# Reading the interface of a minibinder and a helix-turn-helix protein

A lone histidine sits among the leucines, tyrosines, glutamines and arginines of the site studied here, on a bacterial helix-turn-helix domain-containing protein. Facing this target is a 70-residue minibinder.

Target sequence: PPPPATPARPPLLPPNTQSPPRAPQRGGGAPAGGDGRPPASRLGLSAKQLSLLARDLEHYFQQAQPYLDPDLDLTQVANATGYTRNQISYLLNQVLGLSFYQYVNQTRLQHLLGQLSGELPGRVDELAFAAGFNSLSAFYRCFRQHTGQSPREYLKRLSSRR

Starting binder: SEEEKKVIKKKFKEAKKLVKDIKAGSIEAAIKGWYKLSMIKFIVEQSPGVSPEYKEALEELKALVEEAKQ

Here is the predicted structure of the unmutated complex.
Amino acid sequence: PPPPATPARPPLLPPNTQSPPRAPQRGGGAPAGGDGRPPASRLGLSAKQLSLLARDLEHYFQQAQPYLDPDLDLTQVANATGYTRNQISYLLNQVLGLSFYQYVNQTRLQHLLGQLSGELPGRVDELAFAAGFNSLSAFYRCFRQHTGQSPREYLKRLSSRR
Amino acid sequence: SEEEKKVIKKKFKEAKKLVKDIKAGSIEAAIKGWYKLSMIKFIVEQSPGVSPEYKEALEELKALVEEAKQ
């Protein structure tokens, strides 16, 4: 199959020429085990399948932008990608060290930061809601944690450079 | 700002820790490393107050991660 049209970001994984839409294997038994964090092998995630999951999740978020929906939840992502909730949680929690909502909000912030760097940035509060944040307090906390500055400081510096 | 500098330095430190594990062939470290690079890239390339030295450090880190994947 032809390679997908890639956005400006490098892929999370080594280049490949294939883009299968679904996981090759769901786990064969209970999705959870032991102390609440099953190993990748019990989730059907060989190294290759983990790489495919990471690629497929990135492509889904980039192409469909599901994070713009403030009500996005893990079940919706699982249904859209064909992976189980536990497989996706393993990637996010165990590999990336993130909760689902941390991953989603970081992606929302990336989307918004890209818009603020355009030639005519809009009102930041409106851009935050358009990016899928459902409260300004969550947005401001995420913005500060990620950039080390408030949106007001950021916008002031942005206008100074223009 | 000092808070911005601390956040950026922390992100670079965390990403650099993964280079050894990527060189060792850890697919999980490679996945995490690329994700952290994408986050650093957005901050460094998009932030209006980021000094040129951070842009140079980002390019150096990209090269280290690419080399480690070989």
């Amino acid at each position: 199959p032809p390679p997908p049209a890639t956005p400006a970001r490098p892929p999370l994984l080594p280049p490949n020429t294939q883009s299968p839409p679904r996981a090759p294997q769901r786990g064969g038994g209970a999705p959870a085990g032991g102390d609440g964090r099953p190993p990748a092998s019990r989730l059907g995630l060989s190294a290759k399948q983990l790489s495919l999951l990471a690629r497929d999740l990135e492509h889904y978020f980039q192409q469909a932008q599901p994070y713009l929906d403030p009500d996005l939840d893990l079940t919706q992502v699982a249904n859209a990608t064909g992976y189980t909730r536990n497989q996706i949680s393993y990637l996010l929690n165990q590999v990336l060290g993130l909760s689902f909502y941390q991953y989603v909000n970081q992606t929302r912030l990336q989307h918004l930061l890209g818009q603020l760097s355009g030639e005519l940035p809009g009102r930041v509060d409106e851009l935050a809601f358009a990016a899928g944040f459902n409260s300004l307090s969550a947005f401001y906390r995420c913005f500060r944690q990620h950039t080390g500055q408030s949106p007001r400081e950021y916008l002031k510096r942005l206008s100074s450079r223009r | 700002s000092e808070e911005e500098k601390k956040v950026i330095k922390k992100k670079f430190k965390e990403a650099k820790k993964l280079v050894k594990d990527i060189k060792a062939g850890s697919i999980e470290a490679a996945i995490k490393g690329w994700y952290k690079l994408s986050m650093i890239k957005f901050i460094v390339e998009q932030s209006p107050g980021v000094s040129p030295e951070y842009k140079e450090a980002l390019e150096e880190l990209k090269a280290l991660v690419e080399e480690a994947k070989q």

Every structure and outcome below is a model's prediction, and none has been checked by experiment.

The binder's first helix lies near that histidine, the target's His146, and the loop that follows it. Its second helix stretches from a hydrophobic patch around target Leu50 and Val95, past Gln110, toward Tyr154. Each trial is compared with the parent sequence, meaning the best design so far, and every change refers to a binder position.

## 1. E28L/K32Y

In the binder's second helix, Glu28 rests against target Leu50 and Val95 and hydrogen-bonds to Tyr90, while Lys32 lies on target Leu96. How does the more hydrophobic pair E28L/K32Y fare?

Prediction: The variant ranks far worse, and the parent sequence stays. The model cannot place it reliably, so there are no new contacts to read. Losing the hydrogen bond or crowding the patch with a ring could each be responsible.

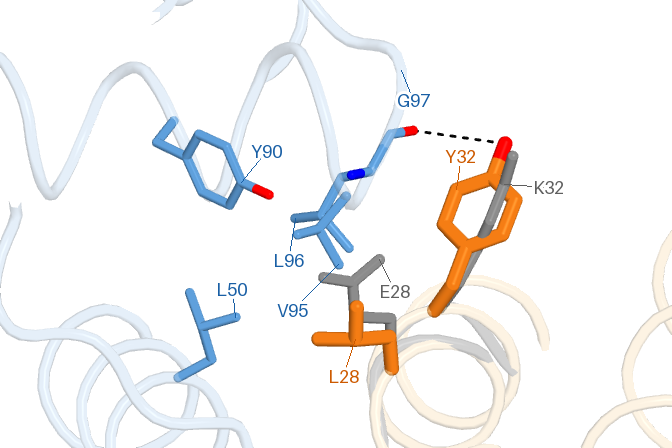
E28L/K32Y, with old side chains in gray, new ones in orange, and target residues including Leu50, Tyr90, Val95 and Leu96 in blue. The close-ups each come from a single predicted structure, whose polar contacts are dashed; the description keeps to bonds found in a majority of the models.

## 2. Y35F/S38G

Midway along the same helix, Tyr35 contacts target Leu96, Leu98 and Tyr103 and hydrogen-bonds to Gln106. Binder Ser38 only grazes target Gln110. What follows when Y35F/S38G removes both hydroxyls?

Prediction: It scores about level with the parent sequence and is not kept. The binder shifts, and Phe35 meets target Ala54, Leu57, Leu91, Leu96 and Tyr103. Hydrophobic packing may compensate for the missing hydrogen bond.

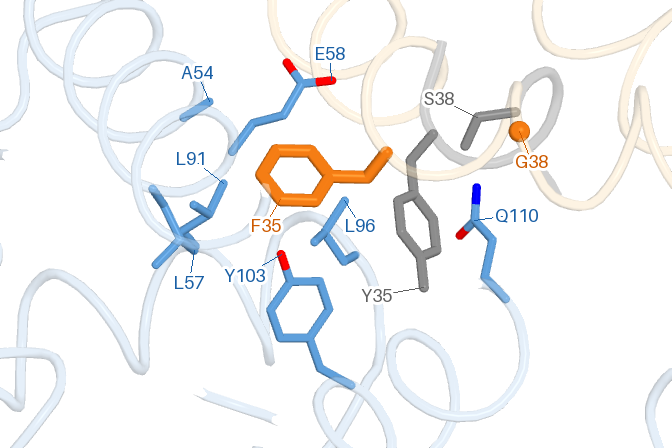
Y35F/S38G beside target Ala54, Leu57, Leu91, Leu96, Tyr103 and Gln110.

## 3. Q46W/S47T

Gln46 ends the binder's second helix, with a hydrogen bond to target Ser117 and a backbone one to Tyr154. Ser47, in the next loop, brushes target Gln149 and Tyr154. What does Q46W/S47T do?

Prediction: The pair is expected to hurt and is dropped. Trp46 keeps the backbone bond but merely leans on target Ser117, while Thr47 remains peripheral. The bulky indole may be a poor exchange for a polar contact, though the two changes are not separated.

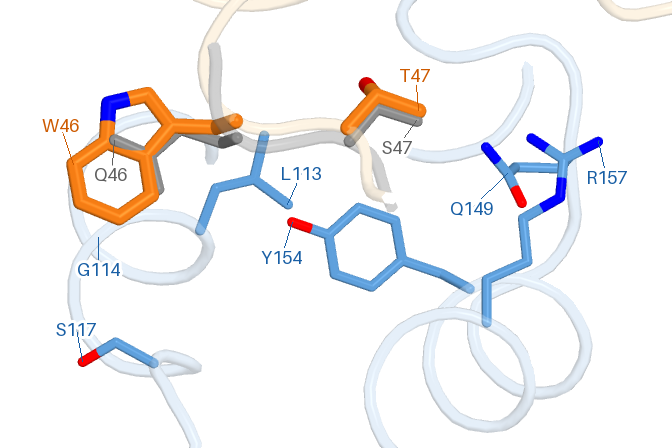
Q46W/S47T near target Ser117, Gln149, Tyr154 and Arg157.

## 4. Q46Y/G49Y

Binder Gln46 still bonds to target Ser117 and Tyr154, and the loop residue Gly49 makes a backbone hydrogen bond to target Arg157. How do two tyrosines, Q46Y/G49Y, compare?

Prediction: This is a better predicted binder, and it becomes the parent sequence. Tyr46 reaches target Leu158 and Arg161, hydrogen-bonding to the arginine, while Tyr49 only skims target Arg157. The new packing is a tempting explanation, but either change could supply the gain.

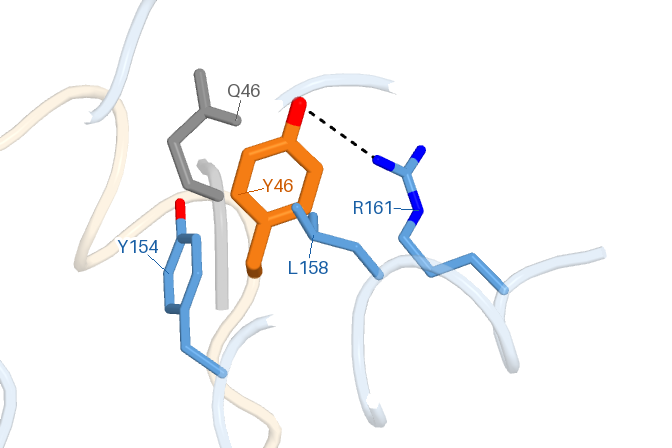
Q46Y with target Tyr154, Leu158 and Arg161, the old binder laid onto the new pose.

## 5. Y46N

Binder Tyr46 now lies against target Leu158 and Arg161. What happens when Y46N replaces the ring with a small amide?

Prediction: The ranking hardly moves, and Tyr46 stays. Asn46 makes the bonds to target Ser117 and Tyr154 that glutamine made, and binder Tyr49 gains a hydrogen bond to target Arg157. This end of the helix seems to have alternative arrangements of similar worth.

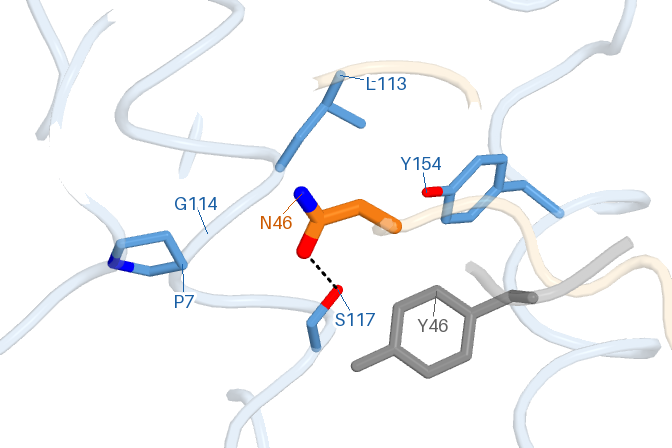
Y46N near target Leu113, Ser117 and Tyr154, with the old binder overlaid on the new pose.

## 6. M39Q

Met39, in the binder's second helix, sits against two target glutamines, Gln106 and Gln110. Does M39Q, similar in length but polar, make a difference?

Prediction: M39Q is predicted to improve binding and joins the parent sequence. Gln39 stays against target Gln110 and adds a backbone hydrogen bond with it. An amide can both donate and accept hydrogen bonds, which probably suits this polar stretch better than methionine's thioether does.

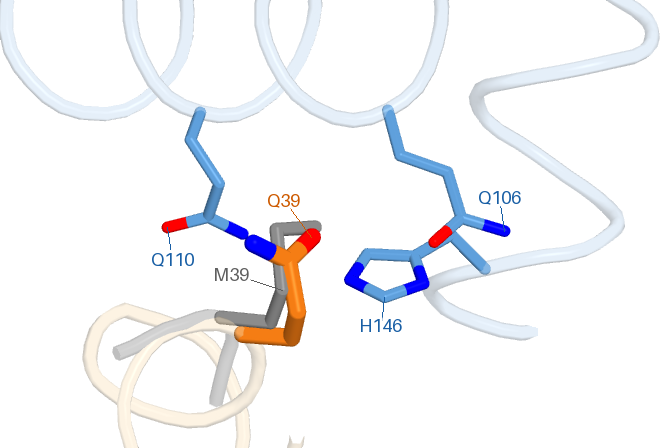
M39Q among target Gln106, Gln110 and His146.

## 7. E3S/Y35W

Glu3, in the binder's first helix, forms a salt bridge with target Arg144 and touches Gly148. Binder Tyr35 contacts target Leu96, Leu98, Tyr103 and Gln106. Where does E3S/Y35W rank?

Prediction: It ranks about the same and is set aside. Ser3 gives up the salt bridge but hydrogen-bonds to the backbone of target Gly148. Trp35 keeps tyrosine's neighbours without its hydrogen bond. Both changes look tolerable, unless opposite effects cancel.

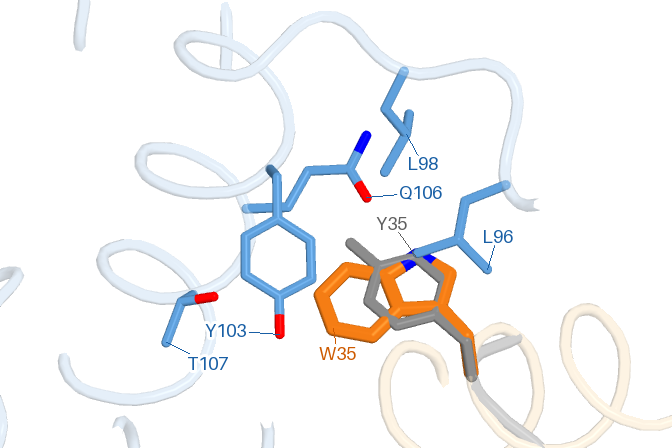
Y35W beside target Leu96, Leu98, Tyr103 and Gln106.

## 8. W34K/Y35F

On the second helix, Trp34 leans on target Glu58, next to Tyr35 with its hydrophobic contacts and its bond to target Gln106. What is the effect of W34K/Y35F?

Prediction: Predicted binding is essentially unchanged, so the parent sequence stands. Lys34 forms a salt bridge with target Glu58, while Phe35 retains the packing and loses the hydrogen bond. One polar interaction may be offsetting the other.

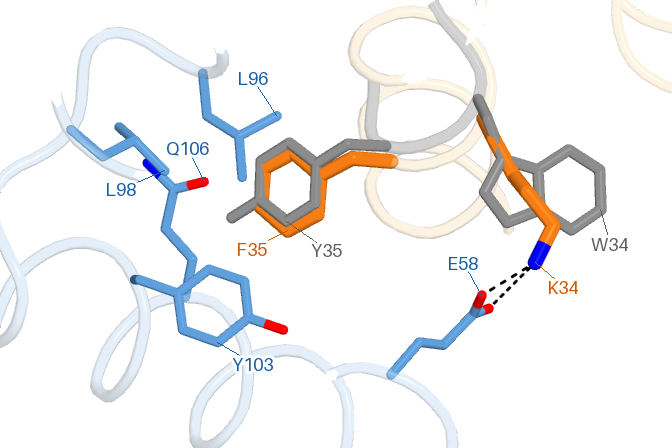
W34K/Y35F with target Glu58, Leu96, Leu98, Tyr103 and Gln106.

## 9. E4N/Q39H

Glu4, in the binder's first helix, hydrogen-bonds to the target loop at Gly148 and Gln149 and pairs its charge with Arg157. Binder Gln39 engages target Gln110. How does the interface respond to E4N/Q39H?

Prediction: The variant scores far below the parent sequence and is discarded. Asn4 keeps only a contact with target Gly148, and His39 makes just glancing contacts. Lost polar interactions are the likely cost, but this trial cannot divide it between the positions.

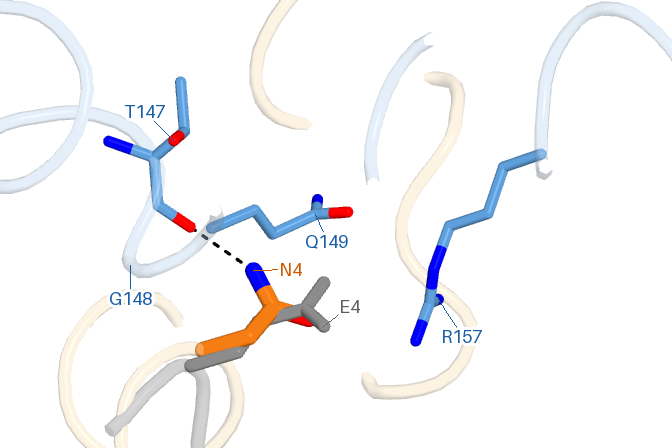
E4N near target Thr147, Gly148, Gln149 and Arg157.

## 10. K11Y/Y46F

Lys11, further along the first helix, hydrogen-bonds to the backbone of target His146. Binder Tyr46 lies on target Leu158 and Arg161, with a backbone bond to the latter. What comes of K11Y/Y46F?

Prediction: The pair is expected neither to help nor to hurt, and is not adopted. Tyr11 makes the same bond as lysine, and Phe46 preserves the packing without the hydrogen bond. Neither the charge at 11 nor the hydroxyl at 46 appears essential.

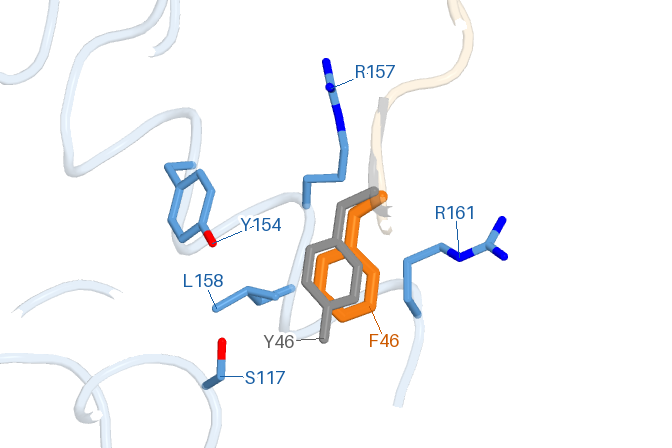
Y46F beside target Tyr154, Arg157, Leu158 and Arg161.

## 11. I31N/F42I

On the binder's second helix, Ile31 nestles against target Leu50, Ser51 and Val95. Binder Phe42 covers target Leu113, Gly114 and Ser117, with a backbone bond to Tyr154. How does I31N/F42I fare?

Prediction: It is a far poorer predicted binder and is not kept. No dependable bound structure emerges. A polar amide on a hydrophobic patch is a plausible cause, although the lost ring could also contribute.

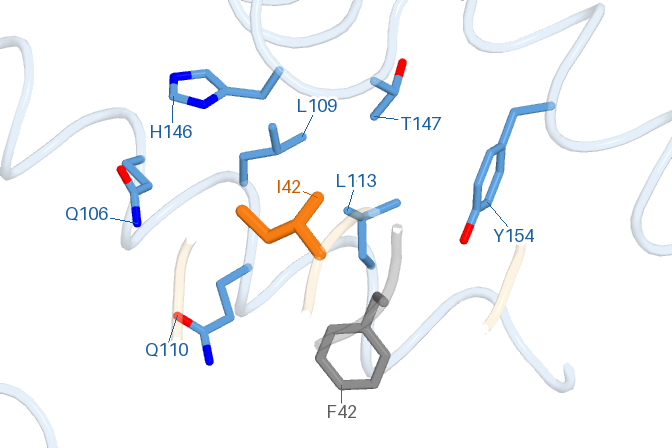
F42I among target Gln110, Leu113, His146 and Tyr154.

## 12. I31Q

Binder Ile31 is again the residue against target Leu50, Ser51 and Val95. What does I31Q, a longer amide, do by itself?

Prediction: It is predicted to impair binding severely, so Ile31 stays. The model again finds no convincing placement, this time after a single change. The target's leucine and valine probably need a nonpolar partner, since their side chains offer an amide no hydrogen bonds in exchange for the water it sheds.

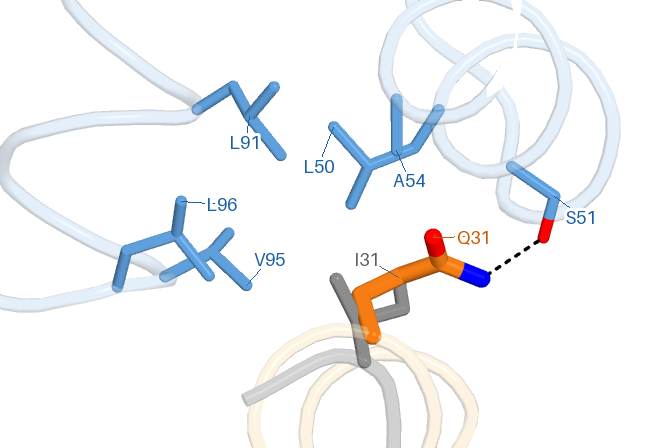
I31Q near target Leu50, Ser51, Ala54 and Val95.

## 13. F42D

Binder Phe42 spreads over target Leu113, Gly114 and Ser117. What if F42D puts a short, charged side chain there?

Prediction: The variant scores about even with the parent sequence, which is retained. Asp42 still touches target Leu113 and hydrogen-bonds to His146, and binder Lys11 also gains a bond to that histidine. These bonds may repay the lost packing. Such tolerance points toward position 31 as the main trouble in trial 11.

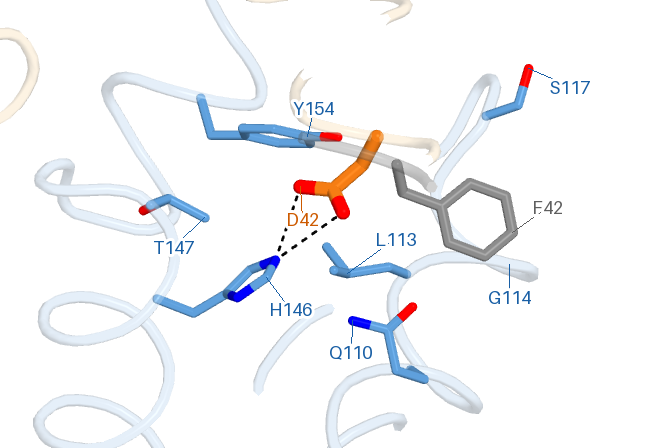
F42D with target Leu113, Gly114, Ser117 and His146.

## 14. Y35M/Y46F

Binder Tyr35 meets target Leu96, Leu98, Tyr103 and Gln106, while binder Tyr46 meets target Leu158 and Arg161. Where does Y35M/Y46F land?

Prediction: It ranks worse and is dropped. Met35 contacts target Ala54, Leu91, Leu96 and Tyr103, and Phe46 keeps only target Leu158. Because Y46F is tolerated in trial 10, suspicion falls on methionine. Variants with phenylalanine or tryptophan at 35 hold their rank, suggesting that an aromatic ring matters there.

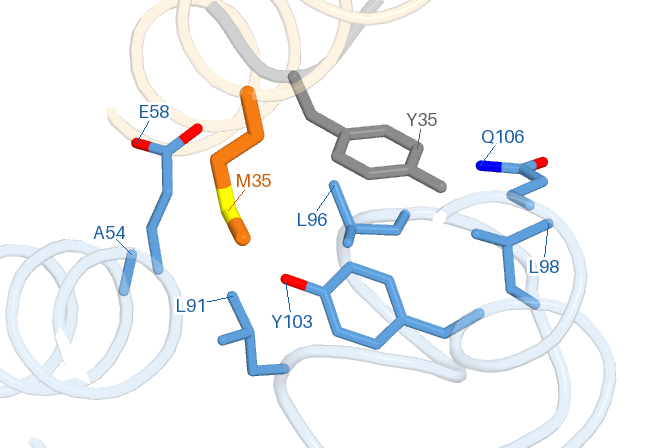
Y35M beside target Ala54, Leu91, Leu96, Leu98 and Tyr103.

## 15. E4Y

Binder Glu4 ties the first helix to target Gly148, Gln149 and Arg157. How does an aromatic replacement, E4Y, compare?

Prediction: The change is expected to hurt greatly, and Glu4 remains. Tyr4 scarcely engages target Thr147, Gly148 and Gln149, and the salt bridge and hydrogen bonds disappear. Together with trial 9, this suggests that the site favors glutamate's negative charge and reach.

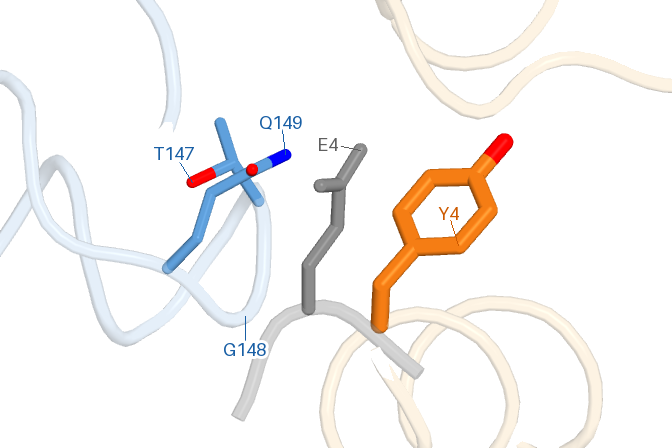
E4Y with target Thr147, Gly148 and Gln149, the old binder superimposed on the new pose.

## 16. W34K/Y46Q

Binder Trp34 rests on target Glu58, and binder Tyr46 on target Leu158 and Arg161. What happens with W34K/Y46Q, which returns position 46 to its starting residue?

Prediction: The pair scores above the parent sequence and is carried forward. Lys34 forms a salt bridge with target Glu58. Gln46 now hydrogen-bonds to target Gln149 and Arg157 and lies against Tyr154, while binder Lys11 adds contacts with target His146. Better polar pairing may explain the gain, but neither change is isolated, and the same salt bridge brings no net benefit in trial 8.

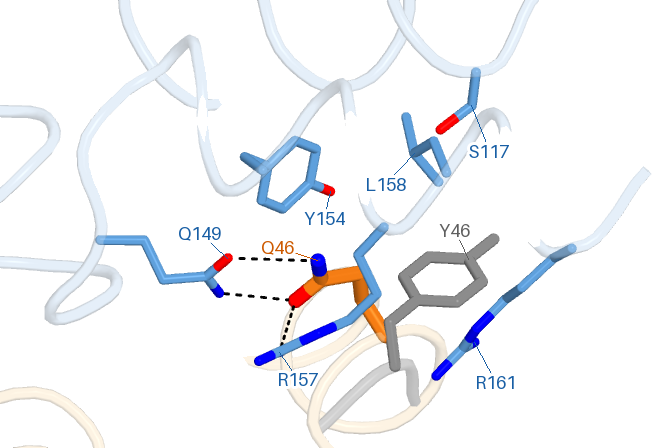
Y46Q near target Gln149, Tyr154, Arg157, Leu158 and Arg161.

## What this target wants from a binder

The best design comes from trial 16. It differs from the start by W34K/M39Q/G49Y, ranks far better than it, and has a confidently predicted interface.

Final binder: SEEEKKVIKKKFKEAKKLVKDIKAGSIEAAIKGKYKLSQIKFIVEQSPYVSPEYKEALEELKALVEEAKQ

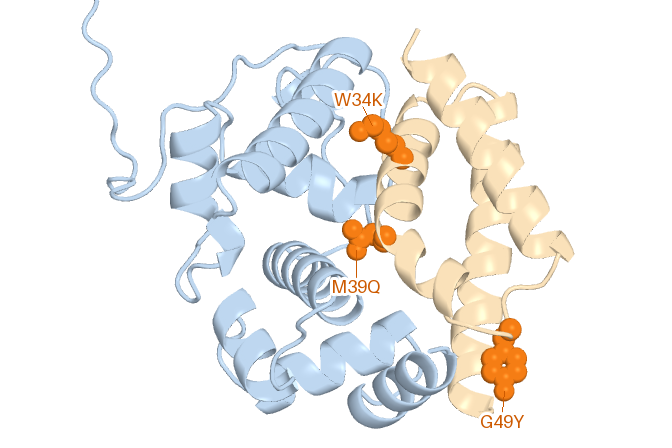
The whole final complex, with the target in pale blue, the binder in pale orange, and side chains that differ from the start as orange spheres.

The predictions favor a binder anchored in two different ways. At one end, Glu4 supplies a carboxylate for target Gln149 and Arg157. At the other, nonpolar Ile31 covers target Leu50 and Val95, and an aromatic ring at binder position 35 meets target Leu96 and Tyr103. The binder's neighbouring Glu28 and Lys32 are worth keeping, although they are tested only together.

Elsewhere the predictions lean toward polar partners. Glutamine at binder position 39, facing target Gln110, is the one gain traced to a single change. Lys34, opposite target Glu58, is favored in combination with Gln46, and Tyr49's own contribution is unresolved. Binder positions 3, 11, 42 and 46 appear to accept varied chemistry.

The changes to avoid are an amide at 31, an uncharged replacement for Glu4, and E28L/K32Y, all linked to large predicted losses. Methionine at 35 and the pair Q46W/S47T are linked to smaller ones.